Q: What chemical problem does this site on precorrin-2 dehydrogenase, from an Actinomycetes bacterium, pose?

A: It mixes charged helix surfaces, small nonpolar patches and a strand with backbone groups available for pairing. A binder must cover nonpolar surface without stranding polar groups. All structures and binding changes here are computational predictions, not observations.

Q: The target sequence is: MLPIMLDLRDRKVLVVGGGRIATRKAHALVHEGALVTVIALSITEELREMHNVNVVERAYSTGDALKFQLVITATGDHVVDQQIYDEANAAGIWVNSADDPQRCSFYLAATHRDGNVVIAVSTEGKSPALATHLRNQIAATLPQNLGQAALELSRQRAELHEAGVSTESLDWSQRVIDALD

The starting 75-residue minibinder is: RTVEDVEELIEEIFGDDEDFKVELIVKDVKSSSSGSNGKQYIIDIQEYYGGEIYESTSYAFNDVDDAYDLLEIYR

A model of the two together, with the target as the first chain:
């Protein structure tokens, strides 16, 4: 299992399902800049009103997933969710099924965000409750200014680069300590 | 906005939703750094599916207004 930060801007993503989980996931994916399509038999009013989502009000059809790079399923129908997983996984398309870790080729971590700083805990789908518990323990010990520290260090790096100083040869340890203080 | 405004918004958006567990945590912080009033605001959002956590995300803010604005995304 490889831990990564995935940039979804302008990526084609499919959500299959029109219930509350599918609606929330579609909203989150649009917020990340993905090109989201939702296929569902019935659609919430929230989803109908959502900007920048392509809503398709019908049943999933064989091969629908093949047009996308990443698929999320939350249909409430185990047979449909399994069909989608089998088709997408066979085509090398990343799939997360909301109700079954065995129908996932990627997993969501328990995350803590402070600006551009992200801390993620994964149990590889074994125990979401444990991942959440550990995430909370780690978050409780963190300095308050992580996001601001990251911005300040980024500013310093850009400033040195504009001045013609090689940032690759610098020891950043003391600058990190100072930015966190 | 106030801590009470954030707590009321949580109840408004999520109060009847058994698939969510959402909490505001107010943390006293030592730093006197710029932009801080000595408090950090953490929004902890746990979404459930089939009785089990599906997605778990928390967000830290130095300004309660930013915590409020995050929650508006879920409205």
């Amino acid at each position: 299992m490889l831990p990564i930060m995935l940039d979804l801007r302008d990526r084609k993503v499919l959500v299959v399902g029109g219930g509350r989980i599918a609606t929330r996931k579609a909203h989150a994916l649009v917020h990340e800049g993905a090109l989201v399509t939702v296929i569902a038999l019935s659609i919430t009013e929230e989803l109908r009103e959502m900007h920048n989502v392509n809503v398709v009000e019908r049943a999933y059809s064989t091969g629908d997933a093949l047009k996308f790079q990443l698929v999320i399923t939350a249909t409430g129908d185990h047979v449909v969710d399994q069909q989608i997983y089998d088709e997408a996984n066979a085509a090398g398309i990343w799939v997360n099924s909301a109700d079954d870790p065995q129908r996932c080729s990627f997993y969501l971590a328990a995350t803590h965000r402070d600006g551009n700083v992200v801390i993620a805990v994964s149990t590889e789908g074994k125990s979401p409750a444990l991942a959440t518990h550990l995430r909370n323990q780690i978050a409780a010990t963190l300095p308050q200014n992580l996001g601001q520290a990251a911005l300040e260090l980024s500013r310093q790096r850009a400033e040195l680069h504009e001045a013609g100083v090689s940032t690759e040869s610098l020891d950043w340890s003391q600058r990190v300590i100072d930015a966190l203080d | 906005r106030t801590v009470e405004d954030v707590e009321e918004l949580i109840e408004e958006i999520f109060g009847d939703d058994e698939d969510f567990k959402v909490e505001l945590i107010v943390k006293d912080v030592k730093s006197s750094s710029s932009g801080s009033n000595g408090k950090q605001y953490i929004i902890d959002i746990q979404e459930y599916y089939g009785g089990e956590i599906y997605e778990s995300t928390s967000y830290a803010f130095n300004d309660v207004d930013d915590a409020y604005d995050l929650l508006e995304i879920y409205r």

How do they meet?

A: The binder's third strand pairs with the backbone of target Thr111 and Arg113. Binder Asp17, Asp44 and Glu55 form salt bridges with target Arg20, Arg135 and Lys25, respectively.

Q: What does the binder mutation Y54F do, in that third strand?

A: It gives a poorer predicted binder. Tyr54 touches target Ile21, Ala98 and Leu108 and hydrogen-bonds to Asn96. Lacking the hydroxyl, phenylalanine loses that bond and lies against Lys25 and Ala98, perhaps a less suitable place for the ring.

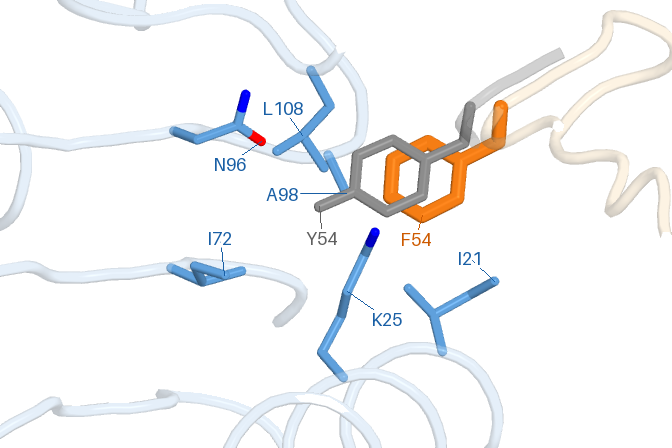
Y54F near target Ile21, Lys25, Asn96 and Ala98, with the old side chain gray, the new one orange and target residues blue. These views use one predicted model apiece and draw its polar contacts as dashes; the discussion ignores those that don't recur across predictions.

Q: What about Y49S, E55Y and Y74L together?

A: They come out behind in the prediction. In the second strand, Ser49 trades tyrosine's packing on target Ile21, Ala98 and Asp99 for a hydrogen bond to Ala98's backbone. Tyr55 cannot keep the salt bridge to target Lys25, and helical Leu74 loses a backbone bond to Arg24. Any of these could contribute.

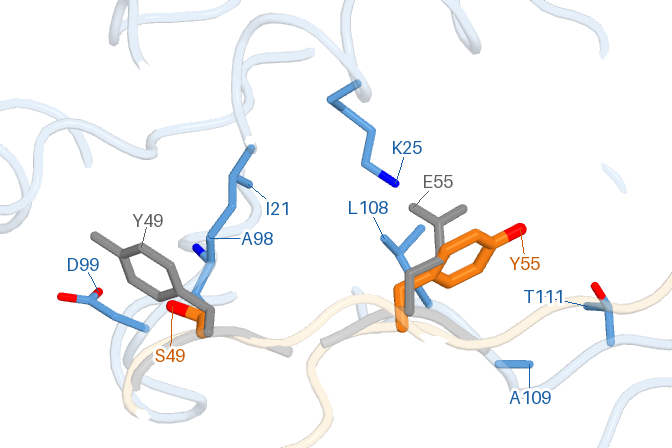
Y49S and E55Y near target Ile21, Lys25, Ala98 and Leu108.

Q: And S56I, in the third strand?

A: It is predicted to destabilize the complex greatly. Isoleucine keeps the backbone pairing with target Thr111 but loses serine's hydrogen bonds to Thr132 and Arg135. Binder Gln46 and Ile53 also lose touch with Thr132, suggesting that the branched side chain crowds a tight, polar spot.

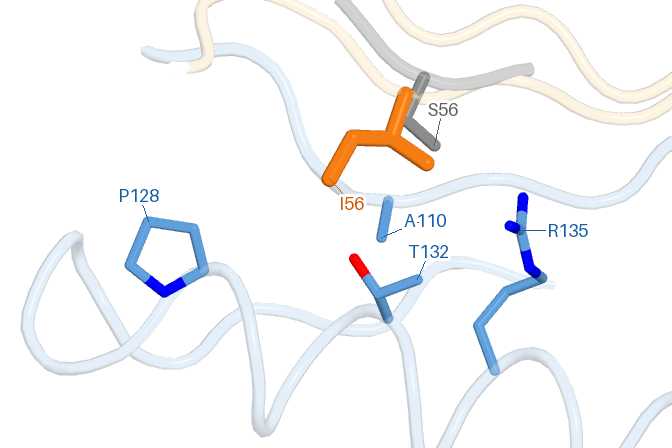
S56I beside target Ala110, Thr132 and Arg135.

Q: How do E55D, Y59F and A60L fare on the same strand?

A: Predicted binding is about the same. Asp55 still pairs with target Lys25, Phe59 still rests on Arg113, and Leu60 keeps its backbone bond while also reaching His112. The main chemistry survives.

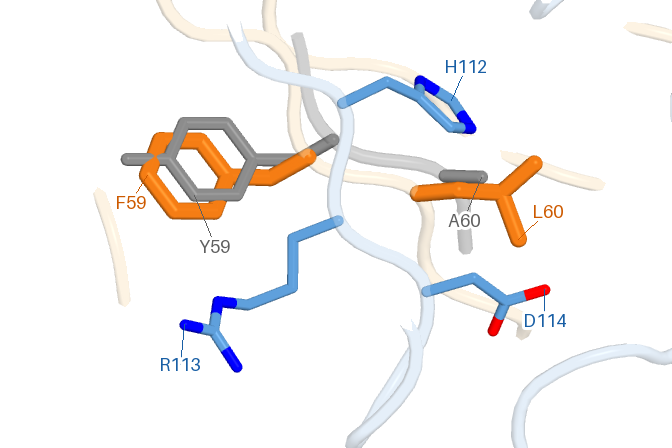
A60L and Y59F beside target His112, Arg113 and Asp114.

Q: What happens with E47N, in the second strand?

A: The prediction hardly moves. Glu47 only grazes target Ile21 and Arg24, and asparagine makes no lasting contact, so there is probably little to lose.

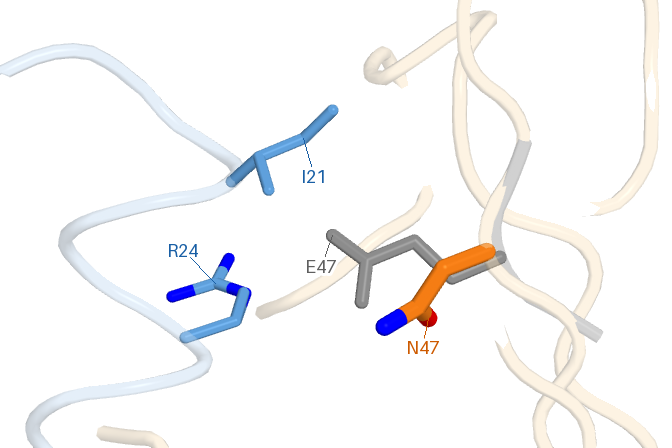
E47N near target Ile21 and Arg24.

Q: And the mutation Y54Q?

A: It comes out level in the prediction. Glutamine gives up tyrosine's packing and its bond to target Asn96, merely brushing Ala98 and Pro128. That bond therefore seems dispensable, and its loss alone cannot explain Y54F. New contacts elsewhere, such as binder Phe20 on target Ile21, may compensate.

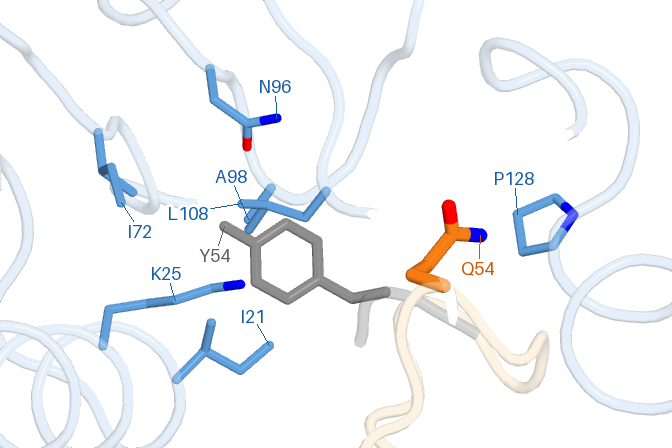
Y54Q near target Asn96, Ala98 and Pro128.

Q: What does combining Q46H, I53D and S56Y do?

A: The result is a much poorer predicted binder. All three original residues touch target Thr132, but the variant has no reliable placement, so its contacts are unknown. Crowding at 56 would fit the S56I result, though a charge replacing nonpolar Ile53 could also matter.

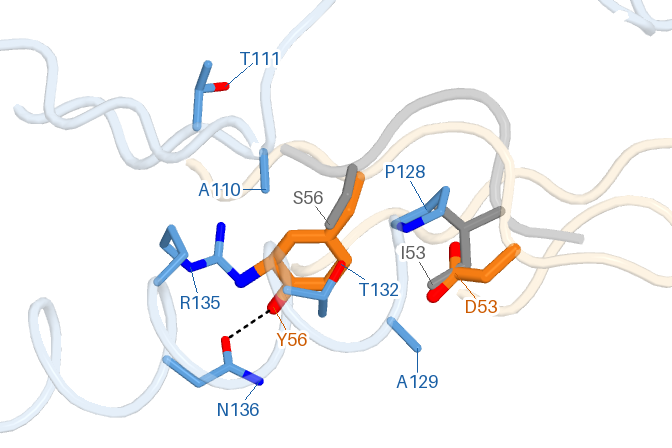
S56Y and I53D near target Pro128, Thr132 and Arg135.

Q: How about Q40D, in the second strand?

A: Predicted stability is essentially unchanged. Aspartate still touches target Gln144 but loses glutamine's hydrogen bond to its backbone. Binder Lys27 gains bonds to the backbone of target Ala139 and Leu142, possibly offsetting this.

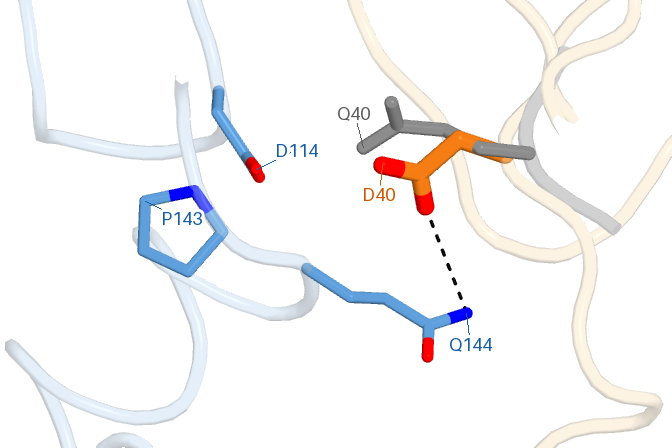
Q40D beside target Pro143 and Gln144.

Q: And N62Y, in the loop after the third strand?

A: It is predicted to stabilize the complex. Asn62 scarcely reaches target Gln144 and Gln148, whereas tyrosine packs against Asp114 and Asn145 and hydrogen-bonds to Asp114 and the Asn145 backbone. A long ring with a polar tip appears to suit this spot. This design becomes the baseline.

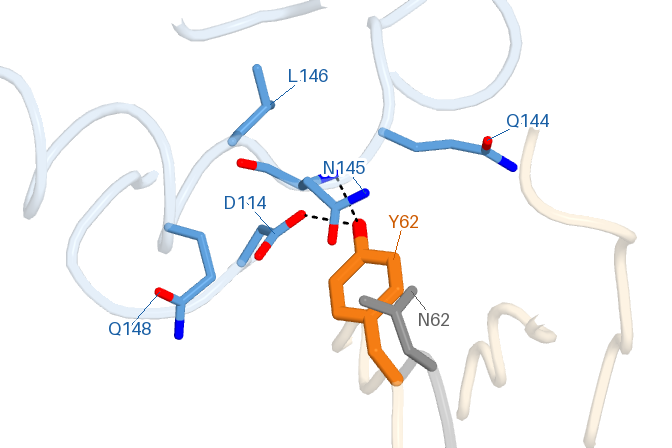
N62Y among target Asp114, Gln144 and Asn145.

Q: With Tyr62 in place, what do D44G, Y49Q and E55A do?

A: They fall behind the baseline in the prediction. Gly44 and Ala55 give up the salt bridges to target Arg135 and Lys25, and Gln49 retains only the Ala98 contact. Binder Glu47 takes over pairing with Lys25, apparently without making up the difference. The trial cannot separate these losses.

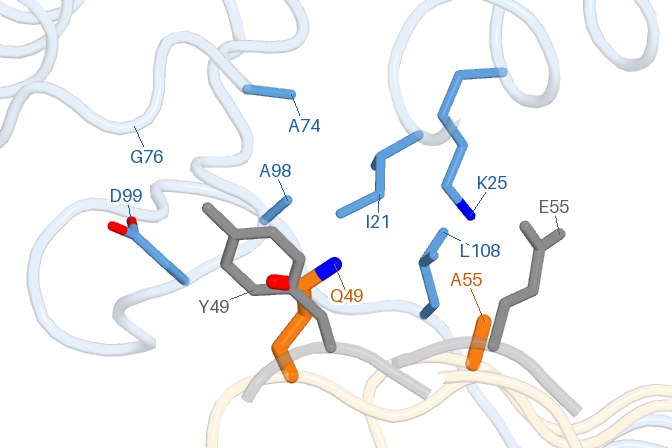
Y49Q and E55A near target Ile21, Lys25 and Ala98.

Q: What about I13M, D28K and Y54F?

A: That set makes a poorer predicted binder. Position 13, in the first helix, stays marginal, while Lys28 in the first strand loses a backbone bond to target Gln144. Phe54 again shifts toward target Lys25 and may account for the decline, since it is unfavorable alone.

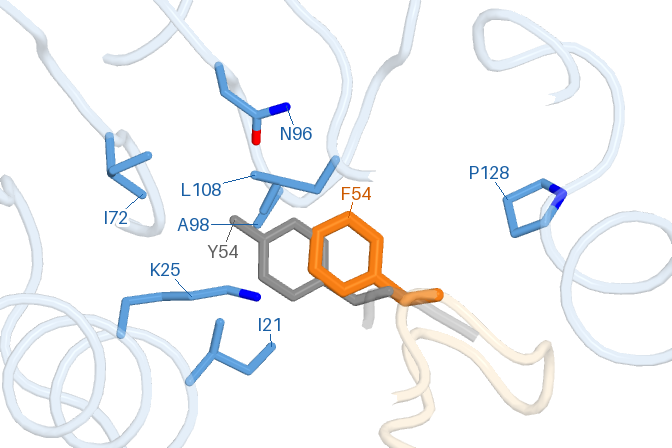
Y54F near target Ile21, Lys25, Asn96 and Ala98.

Q: How does Y62W compare with the baseline?

A: It is predicted to destabilize the complex. Tryptophan leans on target Gln144 and Asn145 but loses tyrosine's hydrogen bonds and its packing on Asp114. Aromatic bulk alone seems insufficient here.

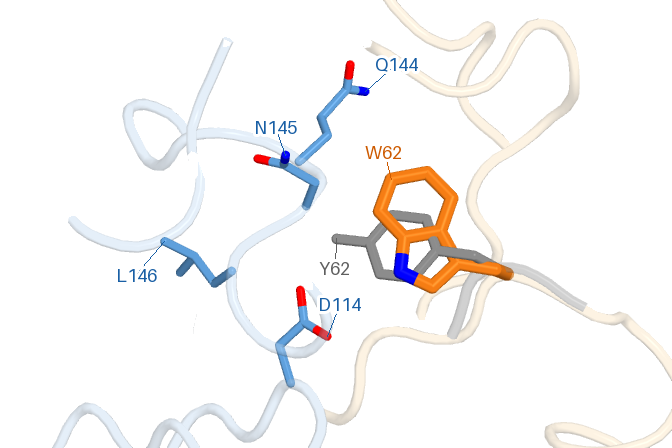
Y62W among target Asp114, Gln144 and Asn145.

Q: And K30F, Y54F and A60V?

A: They come out far behind in the prediction. Loop residue 30, previously just skimming target Gln144, gains a backbone bond to it, while binder Asp28 and Gln40 lose contacts there. Val60 keeps the strand pairing, and Phe54 shifts as before. The contacts do not explain so large a drop.

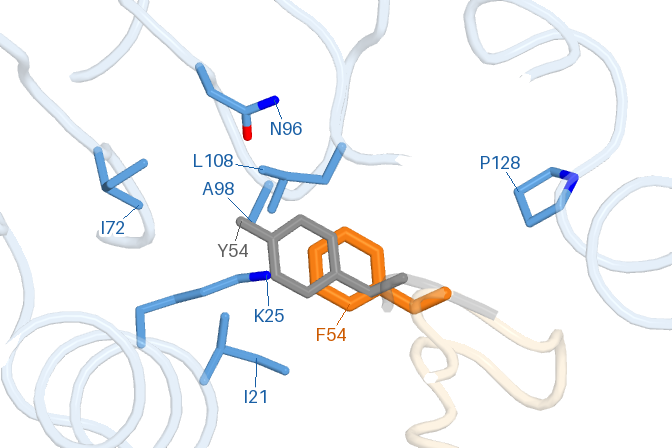
Y54F near target Lys25, Asn96, Ala98 and Leu108.

Q: What follows from E47M, Y49I and Y54M?

A: They yield a better predicted binder. Met47 keeps glutamate's contact with target Ile21 and extends to Lys25. Ile49 preserves the packing on target Ile21, Ala98 and Asp99, while Met54 leaves tyrosine's partners for Asp99. These nonpolar chains may fit the patch better together, but none can be credited alone. All three join the baseline.

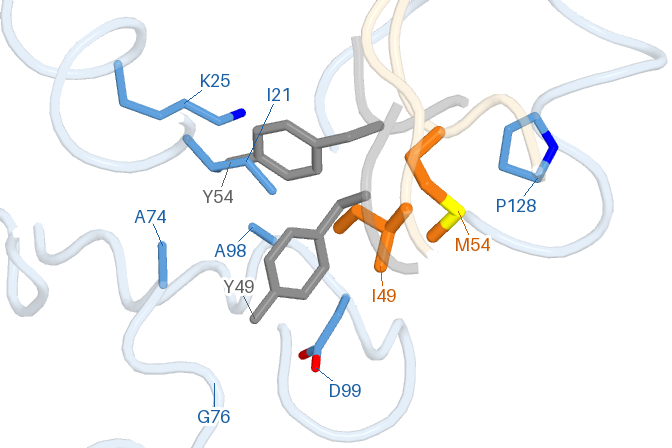
Y54M and Y49I near target Ile21, Ala98 and Asp99.

Q: And T57E, in the third strand?

A: It ties with the baseline in the prediction. Threonine and glutamate both make only glancing contact with target Thr111 and Arg135, so the added charge finds no steady partner. Thr57 stays.

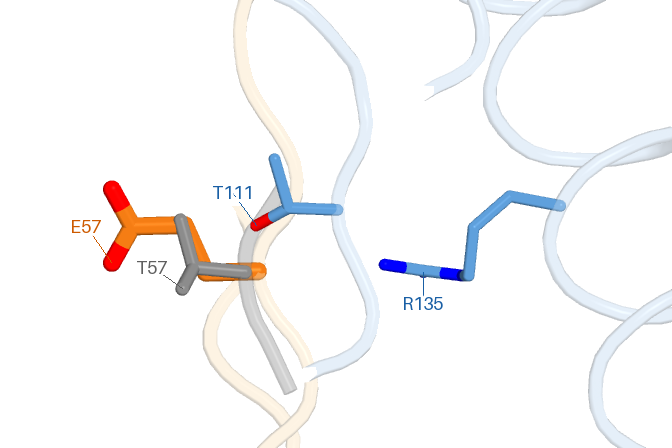
T57E near target Thr111 and Arg135.

Q: Which design is best overall?

A: The one carrying E47M, Y49I, Y54M and N62Y, a better predicted binder than the start, with a confidently modelled interface.

Its sequence is: RTVEDVEELIEEIFGDDEDFKVELIVKDVKSSSSGSNGKQYIIDIQMYIGGEIMESTSYAFYDVDDAYDLLEIYR

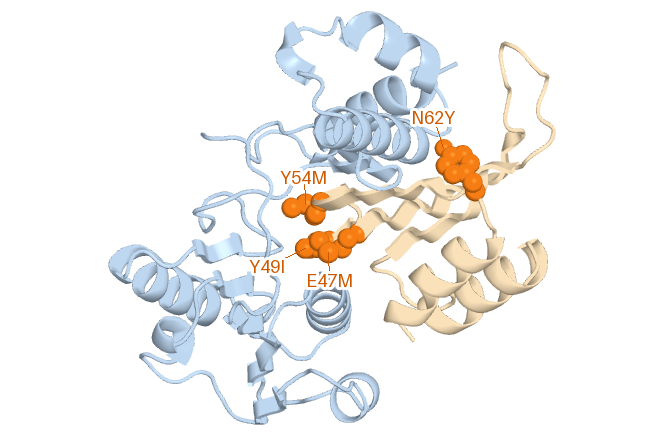
The final complex, with the target pale blue, the binder pale orange and side chains that differ from the start as orange spheres.

Q: What does this target want from a binder?

A: The predictions favor a strand whose positions 56, 58 and 60 pair with target Thr111 and Arg113, with a small, polar serine at 56 beside Thr132. They favor tyrosine at binder position 62, hydrogen-bonding to target Asp114 and Asn145. Around target Ile21, Ala98 and Asp99, they favor Met47, Ile49 and Met54 as a set.

The best design also keeps acidic residues at 17, 44 and 55, facing target Arg20, Arg135 and Lys25, though no trial tests those bridges singly. Binder positions 40 and 57 tolerate the acidic replacements tried. The predictions argue against bulk at 56, phenylalanine at 54, tryptophan at 62, and combinations that remove both the packing at 49 and the charge at 55.